# Mutations in an antibody Fv modelled against UPF0235 protein H8F25_00490

Target, from Synechococcaceae (possibly one domain of the protein): MTGHRHRSPSRHNATAAEHQEEGAKALAVWIQPRASRDAVVGEREGMVAIRLQAPPVDGAANAALLRFLARRLGCPTTAVQLLRGERSRCKWVAVEGVPAAELKRRLLALGDT

Starting Fv: VH: QVQLQQPGAELVKPGASVKLSCKASGYTFTYYGMNWVKQRPGQGLEWIGNILPVLGKVNYNERFKSKATLTVDTSSSTAYMQLSSLTSDDSAVYYCARGYSPIGGFAYWGQGTLVTVSA VL: EIVMTQAAPSVPVTPGESVSISCRSSKSLQNIDGIDYLYWFLQRPGQSPQLLIYRASERFSGVPDRFSGSGSGTAFTLRISRVEAEDVGVYYCLQVMDTPMTFGAGTKLELK

The two are predicted to dock like this:
């Protein structure tokens, strides 16, 4: 029973695999608005946790997120897409030409500054 | 090797619609946006819009928003553009081009489809 | 919408000469990362556009080193040293900073 969440319960595994495949195409981030500065602060429950100075109103946090990612990753803002979670602290983003796993790796590597 | 395959030509009548295809191979289709570009004979290049195959997000040039509809079929790695209510102004070559990449972007283009709108 | 201006519609050249093609934008193309997102293409007669330069100054893989890009902000230059007959065609700049993405009108390089 240990391994894999193990086992042969294929319905259980299929559900988990479906969510992981969706996540592999886009990266989940957790947003903490009204911070003293914009920063990647680590990983939370499989999501990249990001603090933003922007308030959680009128899409300001969304715009700040896209600019922050564009700066950290060295891409134009038009290459950064907010795919899901416009009104949620949990947001799904993609960057054109960057696999989600690579995007996560790069953000977490840069997060201490 | 990255390839974008487009049919060479389409002959259509005014008022009709046409659906142009762009079949991608040699890369992970869902990682990159697909862009569509218009070029009238002897004229420059106009960006129509792009579609990001993840969730089908589309960004249109406002000038084409009522003319073009961008879709994808991820199971066949194919992007589509439908042009509606065709007029002679729509006669052009239409390219697909793979979008932004950290080490290039817009490096891979289809050969273009010549659309001719003729009574 | 960012307007891209290539002031010269054509430039005559003799093989072996060097030439510069300019492109100006109505708004800065420099991203907050300090990089200018300006692209250069060559379209030879009867062909699709071919990427030459990305991010204002980076040569795409396989592009000869006689092609170089420079400039920042709102003014950009493509330089072609020792022009060859195969360099004939129309050169376009493209900005990818804002939607809609926009091309310059093109500059045709012609042999004298």
């Amino acid at each position: 029973m240990t391994g894999h969440r193990h086992r042969s319960p294929s319905r259980h595994n299929a559900t988990a695999a479906e969510h992981q495949e969706e996540g592999a195409k886009a990266l989940a981030v957790w947003i903490q608005p009204r911070a003293s500065r914009d920063a990647v602060v680590g990983e939370r429950e499989g999501m990249v946790a990001i603090r933003l100075q922007a308030p959680p109103v009128d899409g300001a946090a969304n715009a700040a997120l896209l600019r922050f990612l564009a700066r950290r990753l060295g891409c134009p803002t038009t290459a950064v897409q907010l795919l899901r979670g416009e009104r949620s602290r949990c947001k799904w983003v993609a960057v054109e030409g960057v696999p989600a796993a690579e995007l996560k790796r790069r953000l977490l590597a840069l997060g201490d500054t | 090797q990255v390839q974008l395959q487009q049919p060479g030509a389409e002959l259509v009548k005014p008022g009709a619609s046409v659906k142009l295809s762009c079949k991608a191979s040699g890369y992970t289709f869902t990682y990159y946006g697909m862009n569509w570009v218009k070029q009238r004979p002897g004229q420059g290049l106009e960006w129509i819009g792009n579609i990001l195959p993840v969730l089908g997000k589309v960004n249109y040039n406002e000038r084409f928003k009522s003319k073009a509809t961008l879709t994808v079929d991820t199971s066949s790695s194919t992007a589509y553009m439908q042009l509606s209510s065709l007029t002679s102004d729509d006669s052009a070559v239409y390219y697909c081009a793979r979008g932004y990449s950290p080490i290039g972007g817009f490096a891979y283009w289809g050969q273009g489809t010549l659309v001719t709108v003729s009574a | 919408e960012i307007v891209m201006t290539q002031a010269a519609p054509s430039v005559p050249v003799t093989p072996g000469e060097s030439v510069s093609i300019s492109c100006r934008s109505s708004k800065s193309l420099q991203n907050i990362d300090g990089i200018d997102y300006l692209y250069w293409f060559l379209q030879r007669p009867g062909q699709s556009p071919q990427l030459l330069i990305y991010r204002a100054s980076e040569r795409f893989s396989g592009v000869p080193d006689r092609f170089s890009g420079s400039g920042s902000g709102t003014a950009f230059t493509l330089r072609i040293s020792r022009v060859e007959a195969e360099d004939v065609g129309v050169y376009y700049c493209l900005q990818v900073m804002d939607t809609p993405m926009t091309f310059g009108a093109g500059t045709k390089l012609e042999l004298k």

The Fv covers the target's Gly74–Pro76 loop, the short helix at Thr77–Ala79, a strand bearing Gln81 and Leu83, and the Glu96–Pro99 loop. The light chain mainly faces the first loop and the helix, while the heavy chain spans the strand and the second loop.

All structures and effects on binding are computed estimates, untested by experiment. Numbering is sequential along each chain and follows no antibody scheme. Antibody residues are marked heavy or light, and unmarked residues are the target's. The parent is the best design at the time of each trial.

## Trial 1: heavy P102I and light D98N

Predicted affinity is diminished relative to the parent. Heavy Pro102 in CDR-H3 rests against Gly97, whereas light Asp98 in CDR-L3 only grazes Thr78. The variant cannot be placed reliably on the target. Losing proline may loosen CDR-H3, but the two effects cannot be separated.

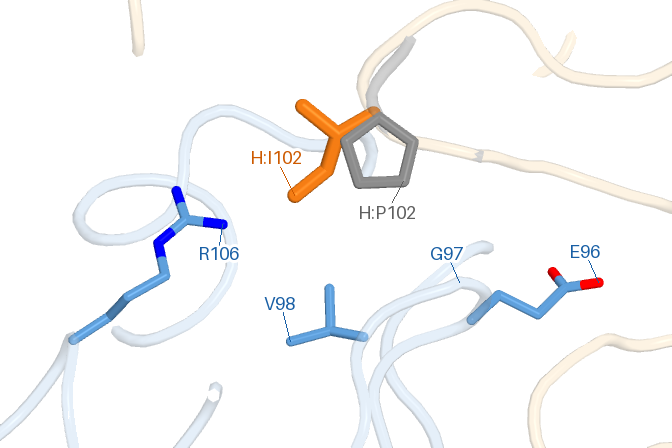
Heavy P102I near target Glu96, Gly97 and Val98, with the old side chain gray, the new one orange and target residues blue. The close-ups each come from a single predicted structure, whose polar contacts are dashed; the text counts only contacts that most of the models share.

## Trial 2: light M101F

For the light M101F variant, modelled binding strength shrinks. Light Met101 in CDR-L3 just reaches Thr78, and phenylalanine leaves the binding mode uncertain. A rigid ring may not fit where a flexible chain does.

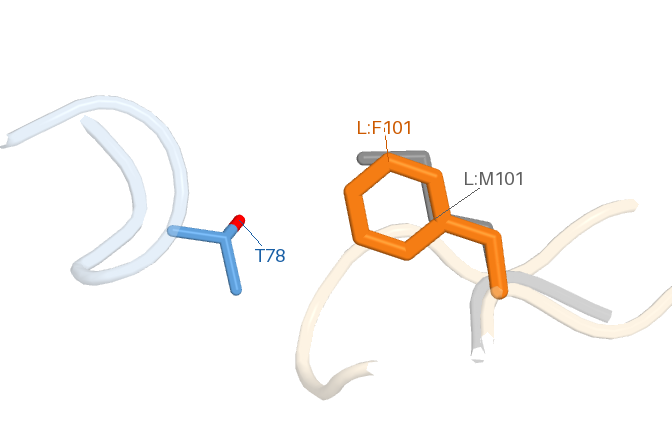
Light M101F beside target Thr78.

## Trial 3: heavy L52E, heavy N59L and light D33N

This combination is predicted to reduce binding. In CDR-H2, heavy Leu52 lies against Gln81 and heavy Asn59 brushes it, while light Asp33 in CDR-L1 meets Gly74. No dependable complex emerges. Placing a carboxylate at a nonpolar contact is one plausible cost.

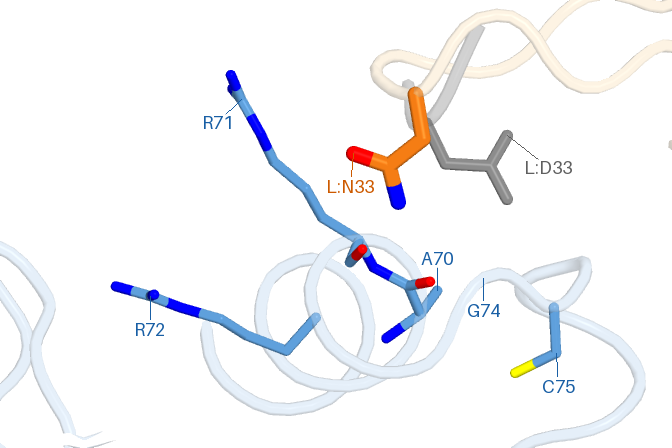
Light D33N, overlaid on the parent's pose, near target Arg71, Gly74 and Cys75.

## Trial 4: heavy Y32F

Predicted affinity is essentially retained. Either ring at this CDR-H1 position contacts Gly97, suggesting that the hydroxyl contributes little. Heavy Leu55 also reaches Arg84, without evident benefit. The starting design remains the parent.

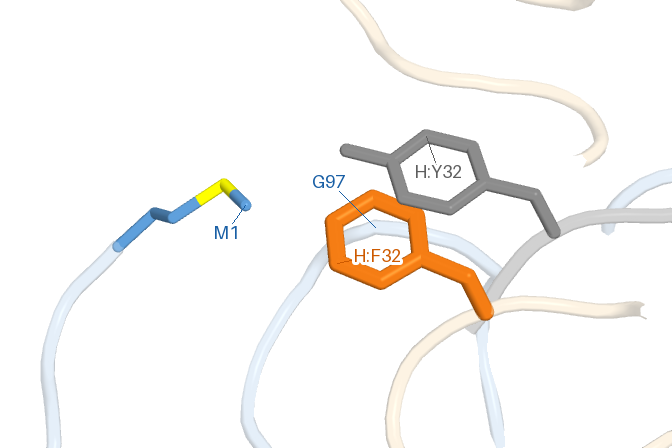
Heavy Y32F with target Met1 and Gly97.

## Trial 5: light M97L

With light M97L, computed binding strength persists at about the parent's level. Light Met97 in CDR-L3 skims Pro76 and Thr78, and leucine similarly skims Thr77 and Thr78. Light Arg55 loses its hydrogen bond to the Gly74 backbone, apparently at little cost. The mutation is not kept.

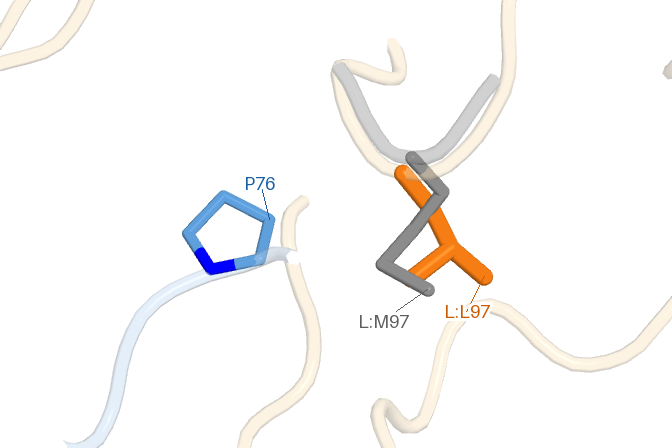
Light M97L beside target Pro76.

## Trial 6: light Y37L

The prediction for light Y37L is weaker binding. Light Tyr37 in CDR-L1 hydrogen-bonds to the Gly74 and Cys75 backbone and lies against Cys75 and Pro76. Leucine has neither the hydroxyl nor the flat face that suits a proline ring, which may explain why the variant finds no well-defined position.

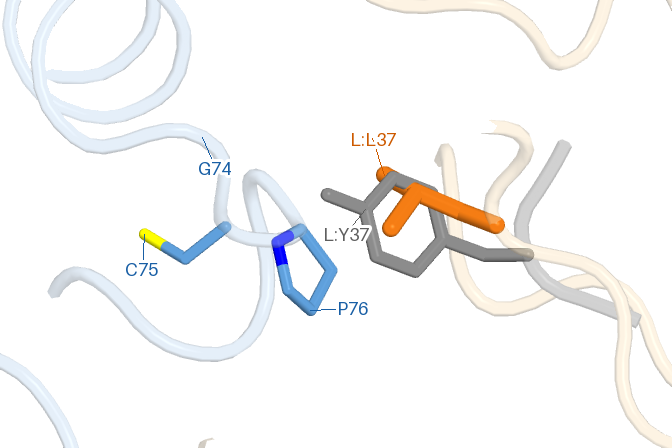
Light Y37L with target Gly74, Cys75 and Pro76.

## Trial 7: heavy Y32R, G99Y and Y100F

Modelled affinity falls below the parent's. Heavy Tyr32 contacts Gly97, and heavy Gly99 in CDR-H3 scarcely meets Glu96. Heavy Tyr100 lies against Cys75, Pro76, Ala79 and Glu96, and its backbone hydrogen-bonds to Glu96. The variant's placement is unreliable. Adjacent rings could crowd CDR-H3, although the arginine could equally be responsible.

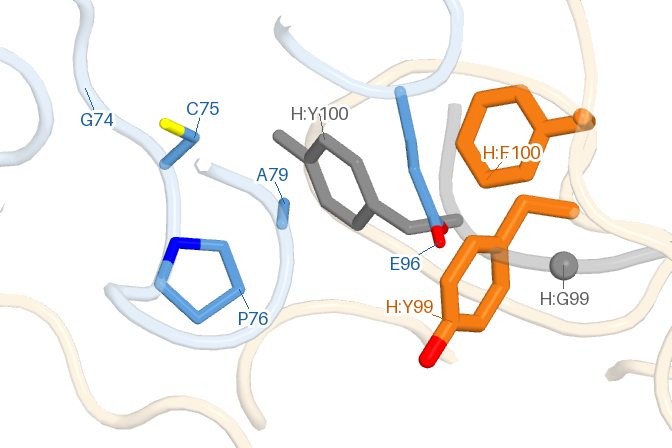
Heavy Y100F and G99Y, overlaid on the parent's pose, near target Cys75, Pro76, Ala79 and Glu96.

## Trial 8: light M97Y

For light M97Y, the expected strength of binding declines. Methionine's marginal contacts with Pro76 and Thr78 give way to an unresolved binding mode. Since leucine is tolerated here, the position probably accepts an aliphatic chain more readily than a bulky ring.

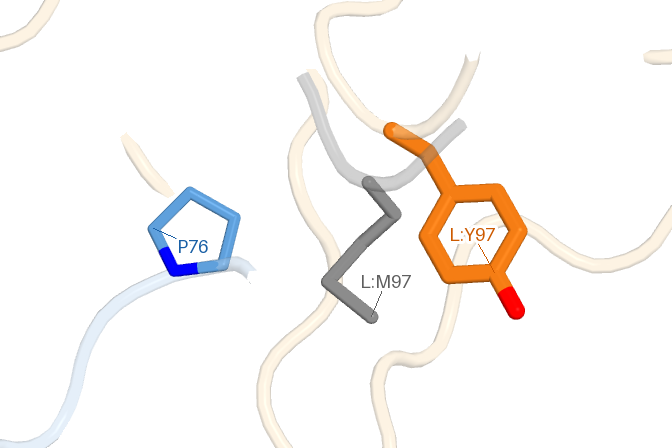
Light M97Y beside target Pro76.

## Trial 9: heavy L52F

This mutation is predicted to enhance binding greatly. Heavy Leu52 contacts only Gln81, whereas phenylalanine also reaches Leu83, Ala94 and Glu96. The broader ring appears to cover surface that leucine leaves unfilled. Heavy Leu55 gains Arg84 and light Arg55 releases Gly74, but both shifts also occur in neutral trials. This variant becomes the parent.

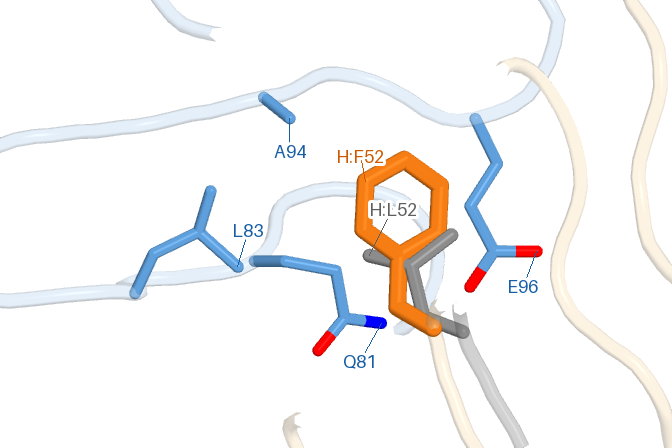
Heavy L52F among target Gln81, Leu83, Ala94 and Glu96.

## Trial 10: heavy G33S

Predicted affinity is lower than the parent's. Heavy Gly33 in CDR-H1 is barely in contact with Glu96, and serine adds a hydrogen bond to it. The contacts do not explain the decline, and the new bond may not repay the cost of displacing water.

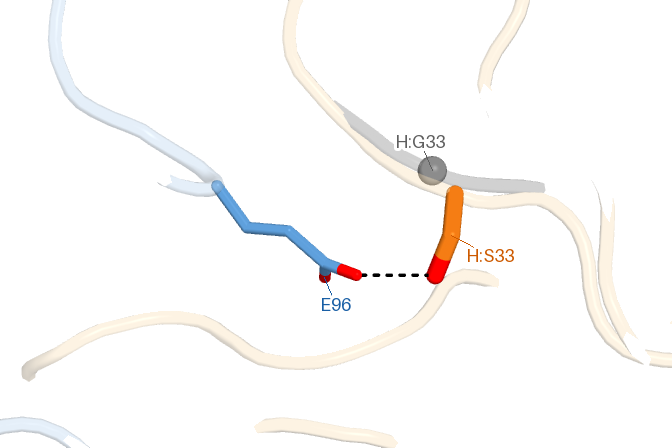
Heavy G33S beside target Glu96.

## Trial 11: heavy G33S and G99R

For this pair, modelled binding strength grows. Both glycines only graze Glu96. Heavy Ser33 now hydrogen-bonds to it through backbone and side chain. Heavy Arg99 lies along Ala79 and Glu96 and hydrogen-bonds to the backbone and side chain of Thr78.

Nearby, heavy Tyr32 gains Glu96 and heavy Tyr100 leaves Cys75 and Pro76. Heavy Lys57 trades a hydrogen bond to the Leu82 backbone for contact with Gln81 and a salt bridge to Glu86.

Because serine alone is unfavorable, arginine makes the difference in this background, plausibly through its reach and its positive charge near Glu96. Whether it needs the serine is untested. Both mutations are carried forward.

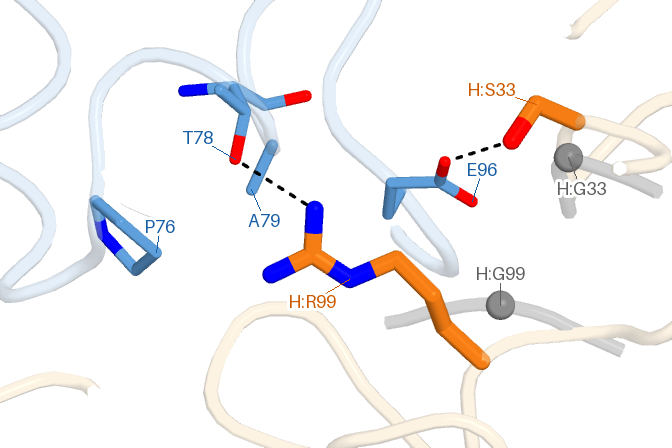
Heavy G99R and G33S with target Pro76, Thr78, Ala79 and Glu96.

## Trial 12: heavy R99S and I103Y

Together these are predicted to reduce binding. Heavy Ser99 hydrogen-bonds to Glu96 but gives up arginine's contacts with Thr78 and Ala79. Also in CDR-H3, heavy Ile103 sits against Cys75, whereas tyrosine only brushes Pro76. Heavy Pro102 loses Val95 as well. Either mutation could account for the decline.

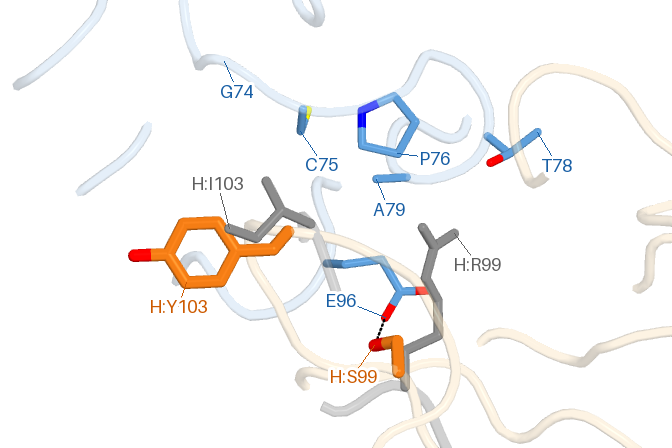
Heavy R99S and I103Y near target Cys75, Pro76, Thr78, Ala79 and Glu96.

## Trial 13: heavy R99Y, light Y37N and light D98I

Computed affinity is sharply diminished. Heavy Tyr99 still reaches Thr78, Ala79 and Glu96 and forms hydrogen bonds, but lacks arginine's charge. Light Asn37 keeps Pro76 while losing tyrosine's contact with Cys75 and its bond to Gly74. Light Ile98, like aspartate, hardly meets Thr78. The lost charge and the lost light-chain ring are both plausible causes.

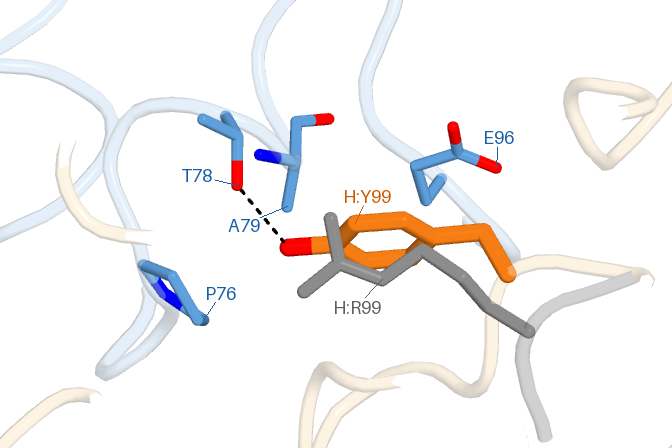
Heavy R99Y with target Pro76, Thr78, Ala79 and Glu96.

## Trial 14: heavy F52Y, heavy L55T and light I32Y

For this variant, predicted binding strength is little changed. Heavy Tyr52 keeps Gln81 and Leu83, touches Ala94, and replaces packing against Glu96 with a hydrogen bond to its backbone. In CDR-H2, the shorter heavy Thr55 retains Leu83 but loses Arg84. In CDR-L1, light Tyr32 contacts Arg71 as isoleucine does. Gains and losses may cancel, and the parent is unchanged.

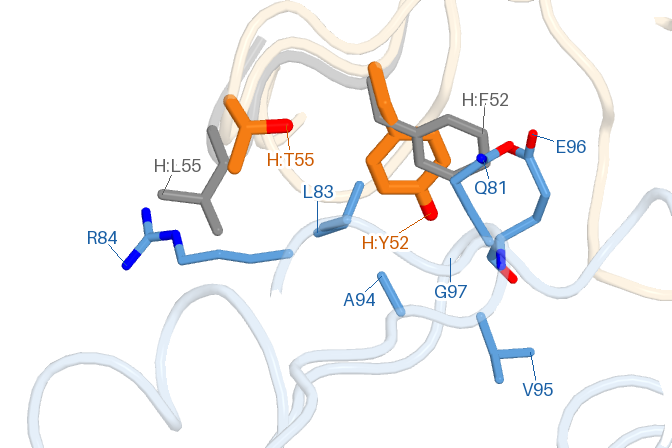
Heavy F52Y and L55T near target Gln81, Leu83, Arg84, Ala94 and Glu96.

## Trial 15: heavy K57V, light Y37W and light V96L

The model predicts enhanced binding. Heavy Val57 in CDR-H2 keeps lysine's contacts with Gln81 and Leu83 but forfeits the Glu86 salt bridge. Light Trp37 exchanges tyrosine's hydrogen bond for broader packing across Gly74, Cys75 and Pro76. Light Leu96 in CDR-L3 preserves valine's backbone bond to Thr78 but leaves Pro76.

Light Asp33 gains a salt bridge to Arg71, while heavy Phe52 loses Leu83 and light Asn31 loses its bond to Cys75. Better nonpolar coverage may contribute, but no mutation is isolated. All three are kept.

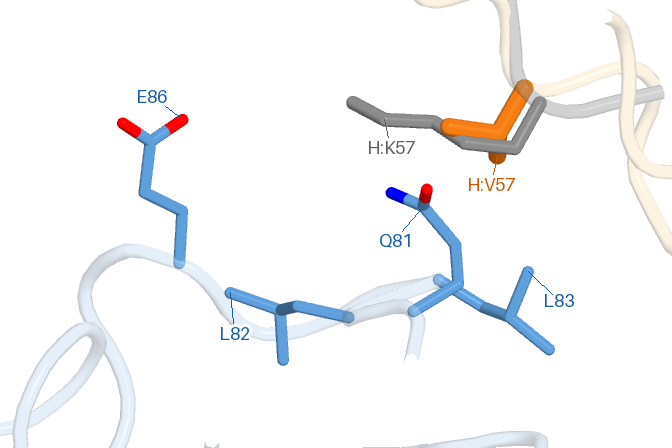
Heavy K57V near target Gln81, Leu82, Leu83 and Glu86.

## Final design

The best design, from trial 15, carries heavy G33S, L52F, K57V and G99R with light Y37W and V96L. Its interface is modelled with confidence, and its predicted binding is far stronger than the starting design's.

Final Fv: VH: QVQLQQPGAELVKPGASVKLSCKASGYTFTYYSMNWVKQRPGQGLEWIGNIFPVLGVVNYNERFKSKATLTVDTSSSTAYMQLSSLTSDDSAVYYCARRYSPIGGFAYWGQGTLVTVSA VL: EIVMTQAAPSVPVTPGESVSISCRSSKSLQNIDGIDWLYWFLQRPGQSPQLLIYRASERFSGVPDRFSGSGSGTAFTLRISRVEAEDVGVYYCLQLMDTPMTFGAGTKLELK

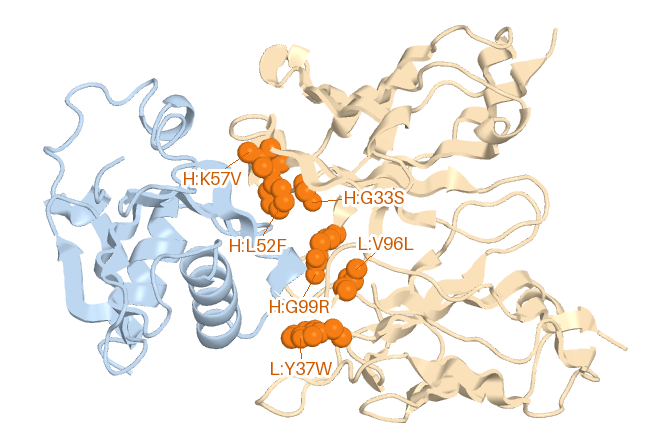
The final complex, with the target pale blue, the Fv pale orange and side chains that differ from the start as orange spheres.

## What the predictions favor against this target

Along the Gln81–Leu83 strand, the predictions favor an aromatic ring at heavy 52, the clearest single gain, with nonpolar neighbors at heavy 54, 55 and 57. Between Thr78 and Glu96, they favor a long, positively charged hydrogen-bond donor, heavy Arg99, accompanied here by heavy Ser33. The Gly74–Pro76 loop appears to suit a large aromatic at light 37, with heavy Pro102 and Ile103 against Cys75. Backbone hydrogen bonds from heavy 31 to Gly97 and from light 96 to Thr78 appear in both the starting and final designs.

The predictions argue against leucine at light 37, phenylalanine at light 101, tyrosine at light 97, and heavy Ser33 without heavy Arg99. Replacing heavy Arg99 or Pro102, or placing an acid at heavy 52, also looks unfavorable, although those mutations are tested only in combination.